Student: The target is a bacterial DNA primase, possibly just one domain of it: MKNFDNNFIQRIKDSLPIEQVIGAYVPLKKKGRSFWACCPFHQEKTPSFSVSPDKGFYHCFGCNESGDIVSFVEKNG

The starting binder is a nanobody: QVQLVESGGGLVQAGGSLRLSCAASGYTISKYIMGWFRQAPGKEREGVAAMIGSGGNTLYADSVKGRFTISRDKGKNTVYLQMDSLKPEDTATYYCAAMDLLGLHYLDIQWGQGTQVTVSS

In silico complex, binder last:
């Protein structure tokens, strides 16, 4: 199983564009330095789900769900 | 189902160049991470280069940085590895890899069959 260098895989994980990954699940719209959409974790009509490429995390101002790229995929996947 | 077919390997003298190709077929879902790995006999398979997203972000192993260039054809599901200034230490079987996020997280990577690159001194 572990017959390859995991350090390169970790570098790939650390470099993933969170907005590109999350954008496959929710329709993000860029607003300034962040991306926004209606939250996938609760029902709402006003976009309160924010994705920060610079910080590598998401945060919903409506339900306070937050996390990194892996957290999002595990909750949505 | 996804198939990855590498080509372009061969025998080349030190200082020479090769261009590897990886044709992906059956890709109907989003594949946003394509990469190249290599494995010499008795060694772990190591990462060489990766394309990390639609904006052309790339990542290289320190040992090949400045000598190898990963690229993608816009209209085709084909990834290339341009290898310049080759050294005997680059001798290995080179594998194309396709990774989605879950495959990357669980180390469930789609591999090609590999193409041999041999660099003679």
């Amino acid at each position: 199983m572990k017959n390859f260098d995991n350090n390169f895989i970790q570098r790939i994980k650390d470099s993933l564009p969170i907005e590109q990954v999350i954008g496959a699940y929710v329709p993000l719209k860029k607003k300034g330095r962040s991306f926004w959409a209606c939250c996938p974790f609760h029902q709402e009509k006003t976009p309160s789900f924010s994705v920060s490429p610079d910080k590598g995390f998401y945060h919903c101002f409506g339900c306070n769900e937050s996390g990194d790229i892996v957290s999002f995929v595990e909750k949505n996947g | 189902q996804v198939q990855l077919v590498e080509s372009g390997g061969g025998l080349v003298q030190a200082g020479g160049s090769l261009r590897l190709s990886c044709a992906a077929s059956g890709y109907t879902i989003s594949k946003y991470i394509m990469g190249w790995f290599r494995q010499a006999p008795g060694k772990e398979r190591e990462g060489v280069a990766a394309m990390i997203g639609s904006g052309g972000n790339t990542l290289y192993a320190d040992s090949v940085k400045g000598r190898f260039t990963i690229s993608r054809d816009k209209g085709k599901n084909t990834v290339y590895l341009q290898m310049d200034s080759l050294k005997p230490e680059d001798t290995a079987t080179y594998y194309c890899a396709a990774m989605d996020l879950l495959g990357l997280h669980y180390l469930d990577i789609q591999w090609g069959q590999g193409t041999q690159v041999t660099v003679s001194s």

Where do they meet?

Tutor: On a mostly helical surface. The nanobody's framework and CDR2 cover target Phe4, Phe8, Ile9 and Ile12, while CDR3 reaches target Lys13, Val70 and Val73. Numbering runs sequentially along each chain, not by an antibody scheme. All structures and outcomes here are computed, and none is measured experimentally.

Student: What does A50I/L104Y/H105R do?

Tutor: It underperforms the start in silico. Originally, binder Ala50 sits against target Phe8 and Ile12, binder Leu104 against target Ile9, Ile12 and Lys13, and binder His105 against target Val70. Three larger side chains may crowd the site, but the variant has no reliable pose to confirm that. The start remains the current lead.

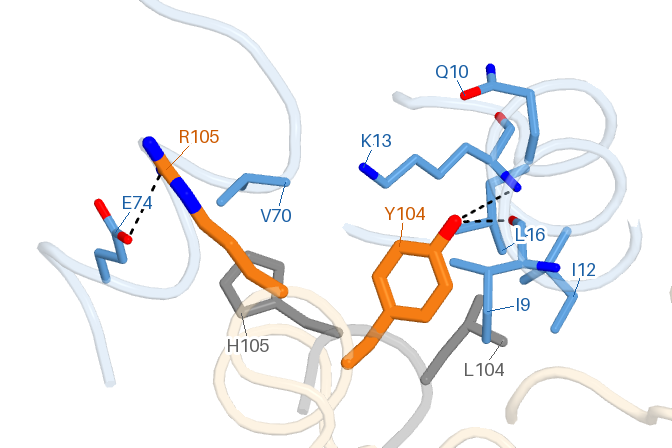
L104Y and H105R near target Ile12, Lys13 and Val70, with old side chains gray, new ones orange and target residues blue. Only one of the repeated predictions is pictured each time, with dashes for its possible hydrogen bonds; some don't hold up in repeat predictions, and the text doesn't count them.

Student: And I52L/G53L/L104I/H105T?

Tutor: The prediction is about level, so the start stays. Binder Leu53 gains packing on target Gln20 and Val21, but Leu52 loses target Ile12, Ile104 keeps only target Lys13, and Thr105 leaves target Val70. The gains and losses may cancel.

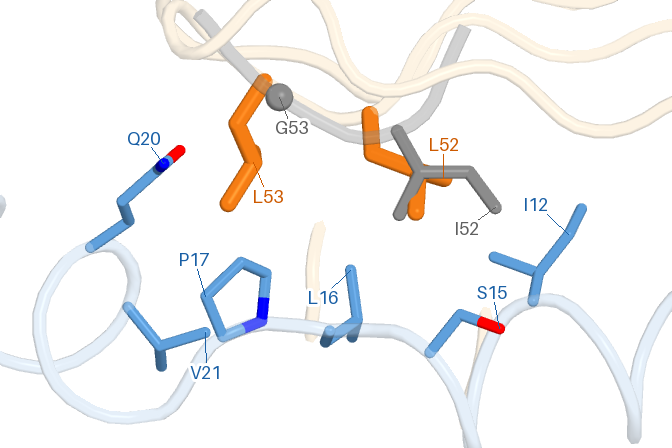
I52L and G53L with target Ile12, Leu16, Gln20 and Val21.

Student: How about L59Y/L104I/Y106R?

Tutor: A predicted gain, and it becomes the current lead. Like leucine, binder Tyr59 covers target Phe8 and Ile12, but it trades contact with target Arg11 for a hydrogen bond to the target Ser15 backbone. A ring tipped with a hydroxyl plausibly suits a greasy patch with a polar rim. Binder Ile104 retains only target Lys13, and position 106 merely grazes the target before and after. No single mutation can take the credit.

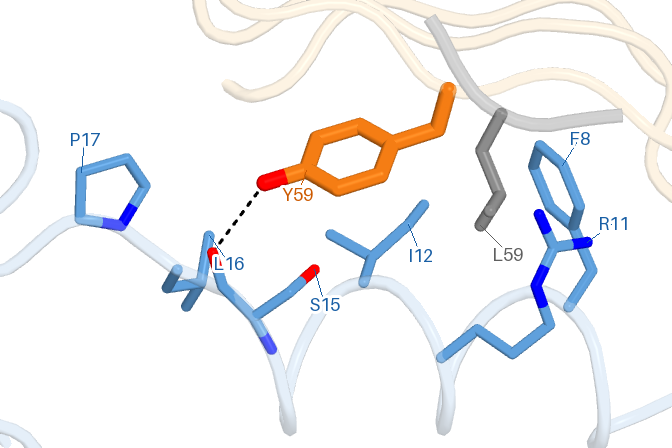
L59Y with target Phe8, Arg11, Ile12 and Ser15.

Student: What happens with A50S/G56S/N57R?

Tutor: It underperforms badly in silico and is dropped. In the current lead, binder Ala50 touches target Phe8, while binder Gly56 and Asn57 hydrogen-bond to target Gln20. The mutations may put a hydroxyl in a nonpolar spot or distort the loop, though no dependable pose emerges.

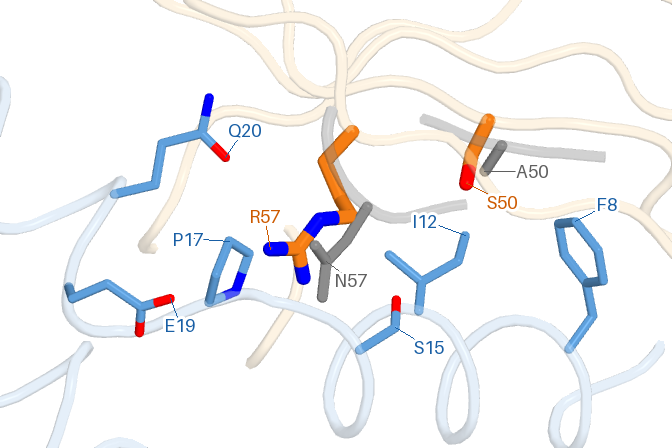
N57R and A50S with target Phe8, Pro17 and Gln20.

Student: And N57K alone?

Tutor: Essentially no predicted change, so it is not kept. Binder Lys57 loses asparagine's side-chain hydrogen bond to target Gln20, but keeps the backbone bond and the packing on target Pro17. That side-chain bond seems dispensable.

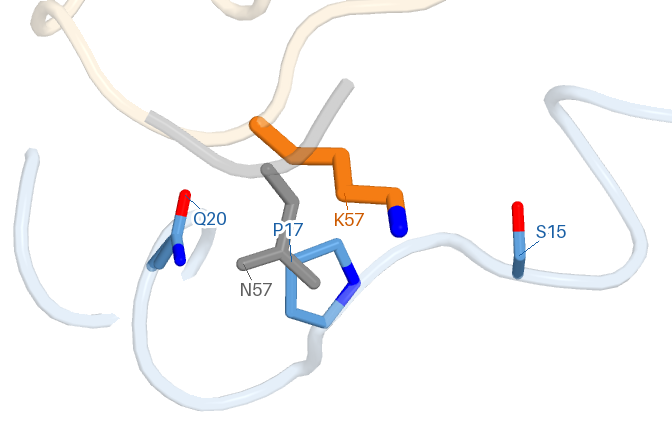
N57K with target Ser15, Pro17 and Gln20.

Student: What about S30N?

Tutor: It ties with the current lead in silico and is set aside. Serine or asparagine, binder residue 30 only brushes target Ala24, probably too lightly to matter.

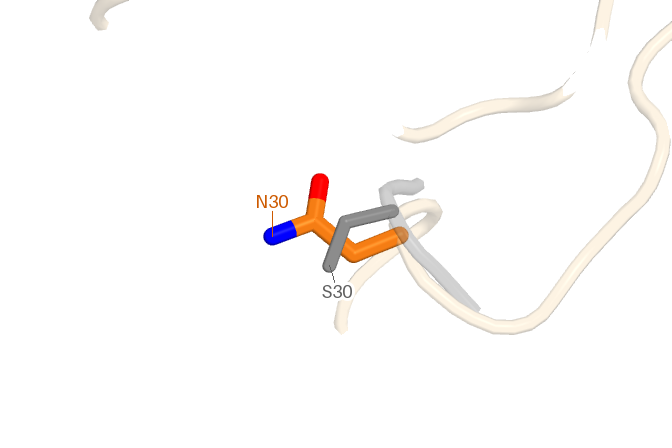
S30N, with no target residue near enough to draw.

Student: And S30N/N57K/L107D?

Tutor: This variant outperforms the current lead in silico and replaces it. Binder Leu107 lies against target Ile9, whereas Asp107 forms a salt bridge with target Lys13. Since the other two mutations are neutral separately, the charge pair is the likeliest cause, although a combined effect is possible.

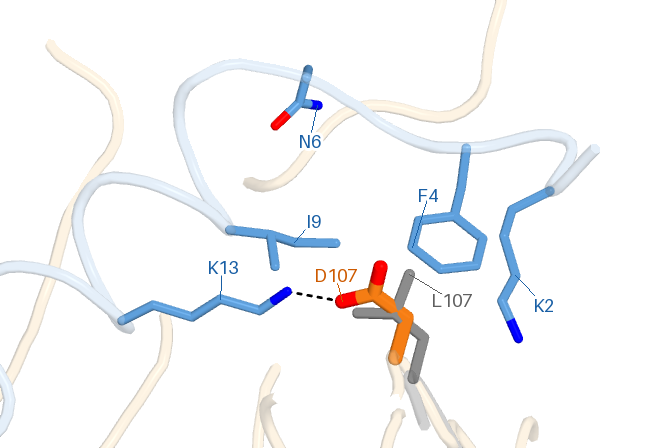
L107D with target Phe4, Ile9 and Lys13.

Student: What comes of G103R/H105T?

Tutor: A predicted gain, and both mutations carry forward. Binder His105 only skims target Lys13 and Val73, while the smaller, branched Thr105 settles against target Val70, a reasonable partner for its methyl group. Binder residue 103 has no lasting target contact either way, but its contribution cannot be separated.

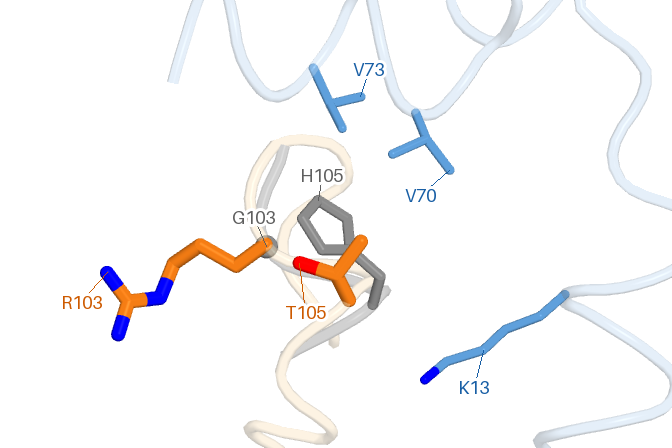
H105T and G103R with target Lys13, Val70 and Val73.

Student: How does Y59Q/M99V/T105I/D107Q fare?

Tutor: The predicted loss is large, and the current lead stands. The binder gives up the Tyr59 ring and the Asp107 charge, and alters Met99 and Thr105, which rest on target Lys13 and Val70 respectively. Losing several supports together may be the trouble, but without a trustworthy pose the blame cannot be divided.

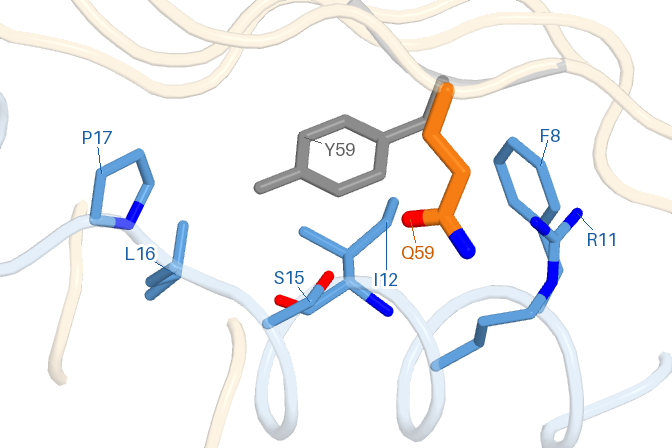
Y59Q laid onto the earlier design's pose, with target Phe8, Ile12 and Ser15.

Student: And N30D/Y59F/L102P?

Tutor: It underperforms heavily in silico and is discarded. Binder Phe59 still covers target Phe8 and Ile12 but has no hydroxyl for the target Ser15 backbone. Binder Leu102 spans target Tyr25, Val73, Asn76 and Gly77, of which proline keeps only Val73. Binder Asp30 loses a faint touch on target Ala24. Either of the first two losses could matter.

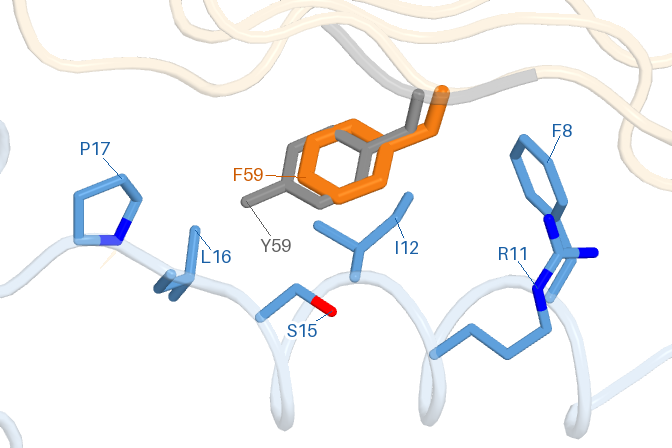
Y59F with target Phe8, Ile12 and Ser15.

Student: What does G53I do?

Tutor: It brings a predicted gain and joins the current lead. Neither glycine nor isoleucine here holds a target contact, yet binder Ser54 and Gly55 gain hydrogen bonds to target Gln20, and Ser54 meets target Ala24. Binder Ile33 and Ile52 lose some packing. The branched residue may act indirectly, steadying CDR2 in a useful shape.

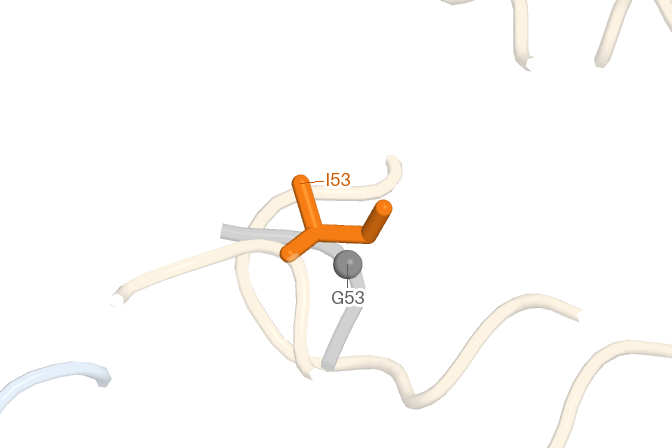
G53I, with no target residue close enough to show.

Student: And L101E?

Tutor: A large predicted loss, so leucine stays. Binder Leu101 lies on target Val21 and Tyr25, and the glutamate variant cannot be placed with confidence. Burying a carboxylate against that hydrophobic pair is probably costly.

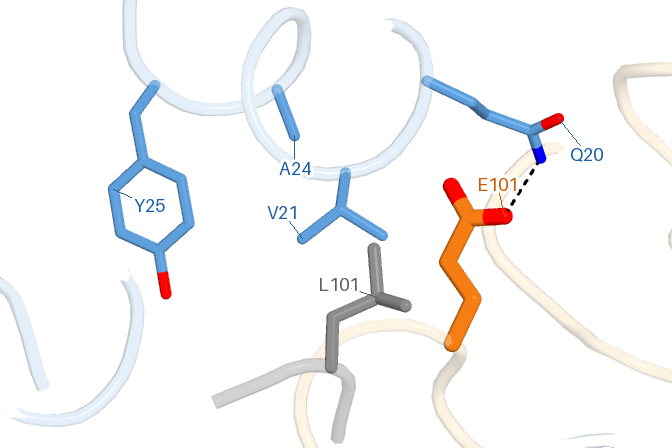
L101E with target Val21, Ala24 and Tyr25.

Student: What about I29L/D100P/L101I/D108H?

Tutor: It outperforms in silico and becomes the current lead. Binder Ile101 stays on target Val21, though not Tyr25, while binder Leu29, Pro100 and His108 make no stable target contact. In the framework, Phe37 gains target Phe4, and Glu44 gains target Asn3 and Asp5. Proline may stiffen CDR3, but the contacts do not clearly explain the result.

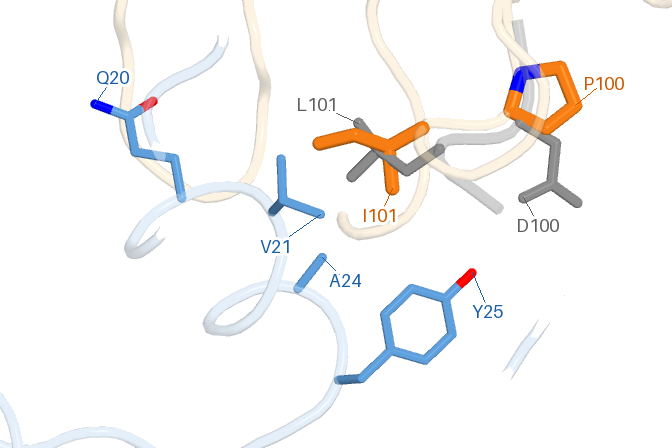
L101I and D100P with target Val21 and Tyr25.

Student: How does G55L do?

Tutor: It underperforms by a wide margin in silico and is rejected. Binder Gly55 hydrogen-bonds through its backbone to target Gln20. Leucine merely leans on that residue, and binder Ile52 loses target Pro17 and Gln20. The turn may need a backbone shape that glycine adopts most easily.

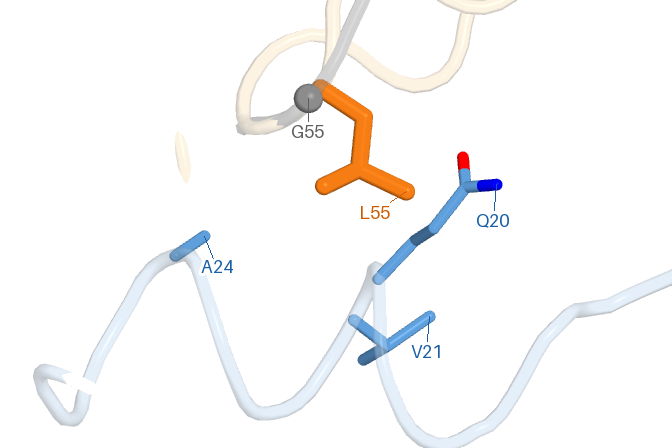
G55L, the old binder laid onto the new pose, with target Gln20, Val21 and Ala24.

Student: And N30I/G56S/Y59E/R103M?

Tutor: The result is a large predicted loss, with nothing kept. Binder Glu59 brings a charge to target Phe8 and Ile12 and lacks the bond to target Ser15. Binder positions 55 and 56 both lose backbone bonds to target Gln20. Positions 30 and 103 hardly engage the target, so the CDR2 mutations are the likelier causes.

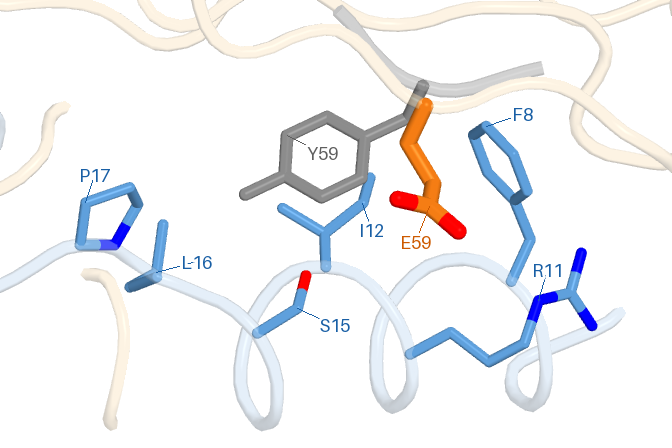
Y59E with target Phe8, Ile12 and Ser15.

Student: What about G55T?

Tutor: It underperforms sharply in silico, so glycine stays. Binder Thr55 contacts target Gln20 and even hydrogen-bonds to it, but glycine's backbone bond disappears, as does the bond from binder Ser54. With polar and nonpolar replacements both losing, loop geometry looks like the issue.

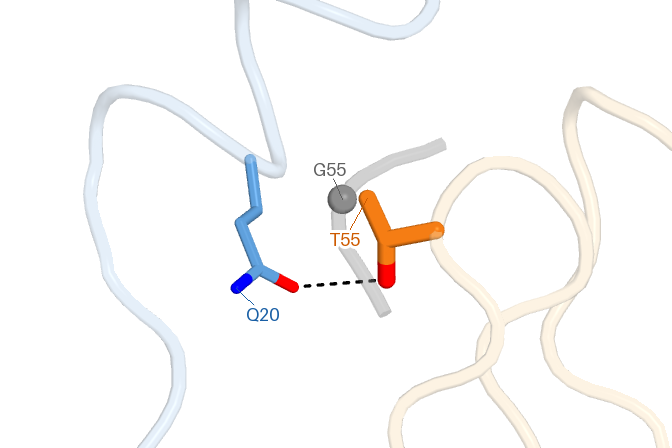
G55T with target Gln20.

Student: And Y59W/T105L/R106M?

Tutor: Little changes in the prediction, and the current lead holds. Binder Trp59 keeps target Phe8 and Ile12, adds target Leu16 and Pro17, and hydrogen-bonds to target Ser15. Binder Leu105 reaches target Val70 and Val73, whereas threonine now only grazes target Ile9. However, binder Arg106 by this stage touches target Met1 and Phe4 and bonds to the Met1 backbone, all of which methionine forfeits. These effects may offset each other.

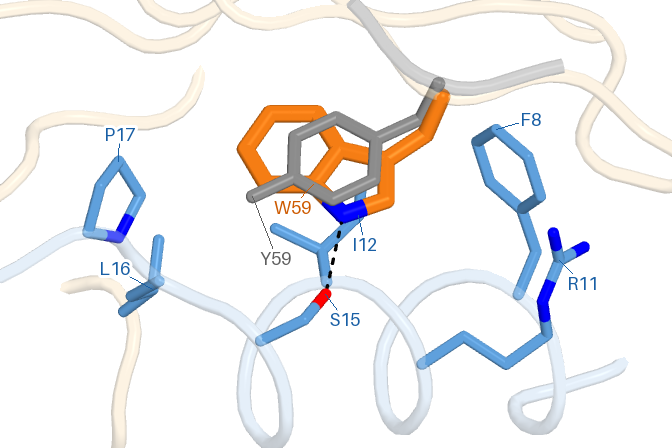
Y59W with target Phe8, Ile12, Ser15, Leu16 and Pro17.

Student: What happens with G55Y/R106S?

Tutor: A steep predicted loss rules it out. Binder Tyr55 swaps the backbone bond to target Gln20 for packing, and the short Ser106 keeps target Phe4 but loses target Met1. Judging from the single mutations at 55, losing glycine could be enough.

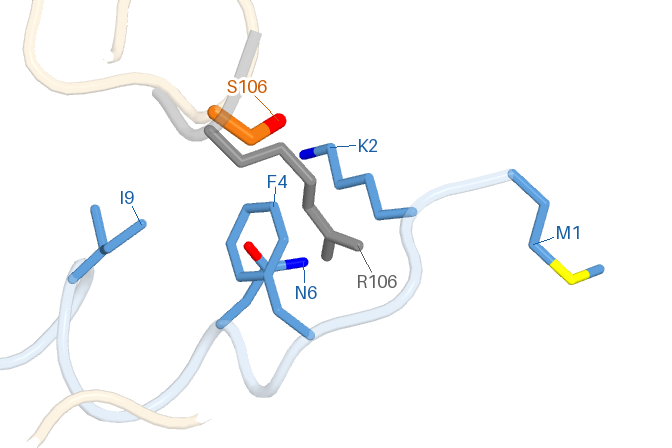
R106S with target Met1 and Phe4.

Student: And G55L/L102F/I104L?

Tutor: This variant greatly underperforms in silico and is not adopted. Binder Leu55 again lacks the backbone bond to target Gln20. Binder Phe102 keeps target Val73 but exchanges target Tyr25 and Asn76 for Val70 and Glu74. Binder Leu104 gains a backbone bond to target Lys13 and loses target Leu16. Since G55L alone is so damaging, the other two are hard to judge.

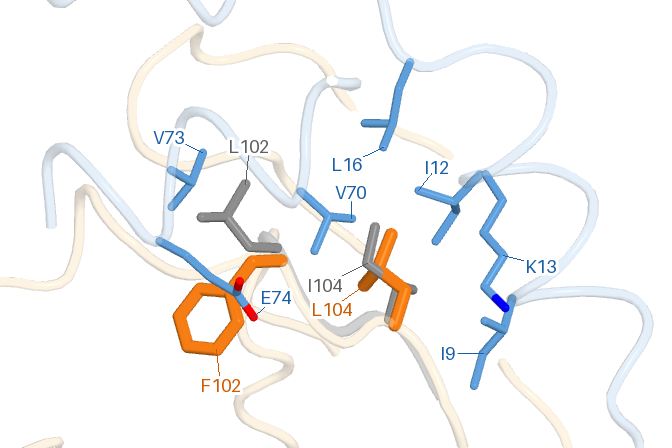
L102F and I104L, the old binder laid onto the new pose, with target Lys13, Leu16, Val70 and Val73.

Student: Which design is best overall?

Tutor: The one that accumulates L59Y/L104I/Y106R, S30N/N57K/L107D, G103R/H105T, G53I and I29L/D100P/L101I/D108H. It far outperforms the start in silico, with a confidently modelled interface.

Its sequence is: QVQLVESGGGLVQAGGSLRLSCAASGYTLNKYIMGWFRQAPGKEREGVAAMIISGGKTYYADSVKGRFTISRDKGKNTVYLQMDSLKPEDTATYYCAAMPILRITRDHIQWGQGTQVTVSS

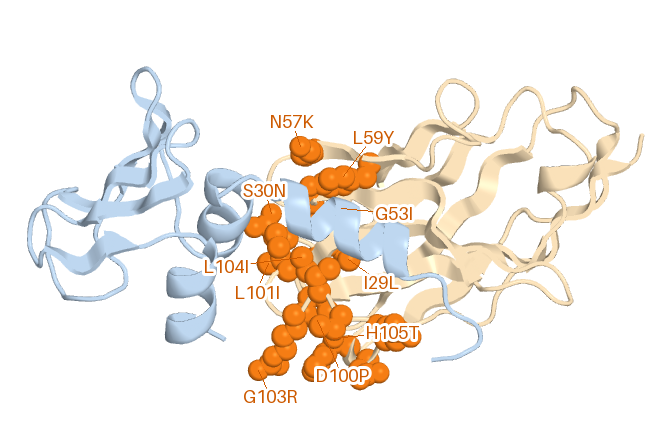
The final complex, target pale blue and binder pale orange, with side chains that differ from the start as orange spheres.

Student: So what does this target want from a binder?

Tutor: The predictions favor hydrophobic cover with hydrogen bonds at its edges. In the binder framework, Phe37 covers target Phe4, Phe8 and Ile9, while Arg45 pairs backbone to backbone with target Asn3 and Asp5. At binder 59 they favor an aromatic that can also donate a hydrogen bond, tyrosine or perhaps tryptophan, lying over target Phe8 and Ile12 and reaching target Ser15. CDR2 does best presenting its backbone to target Gln20, with isoleucine at 53 and glycine at 55 and probably 56.

In CDR3, they favor aliphatic side chains at 101, 102 and 104, facing target Val21, Tyr25, Val73, Lys13 and Leu16, with binder Arg106 reaching target Met1. Aspartate at binder 107 accompanies a gain, although its salt bridge is not among the final contacts. They disfavor replacing binder Gly55, putting an acid at 101 and, less certainly, stripping position 59 of its ring or its hydrogen bond.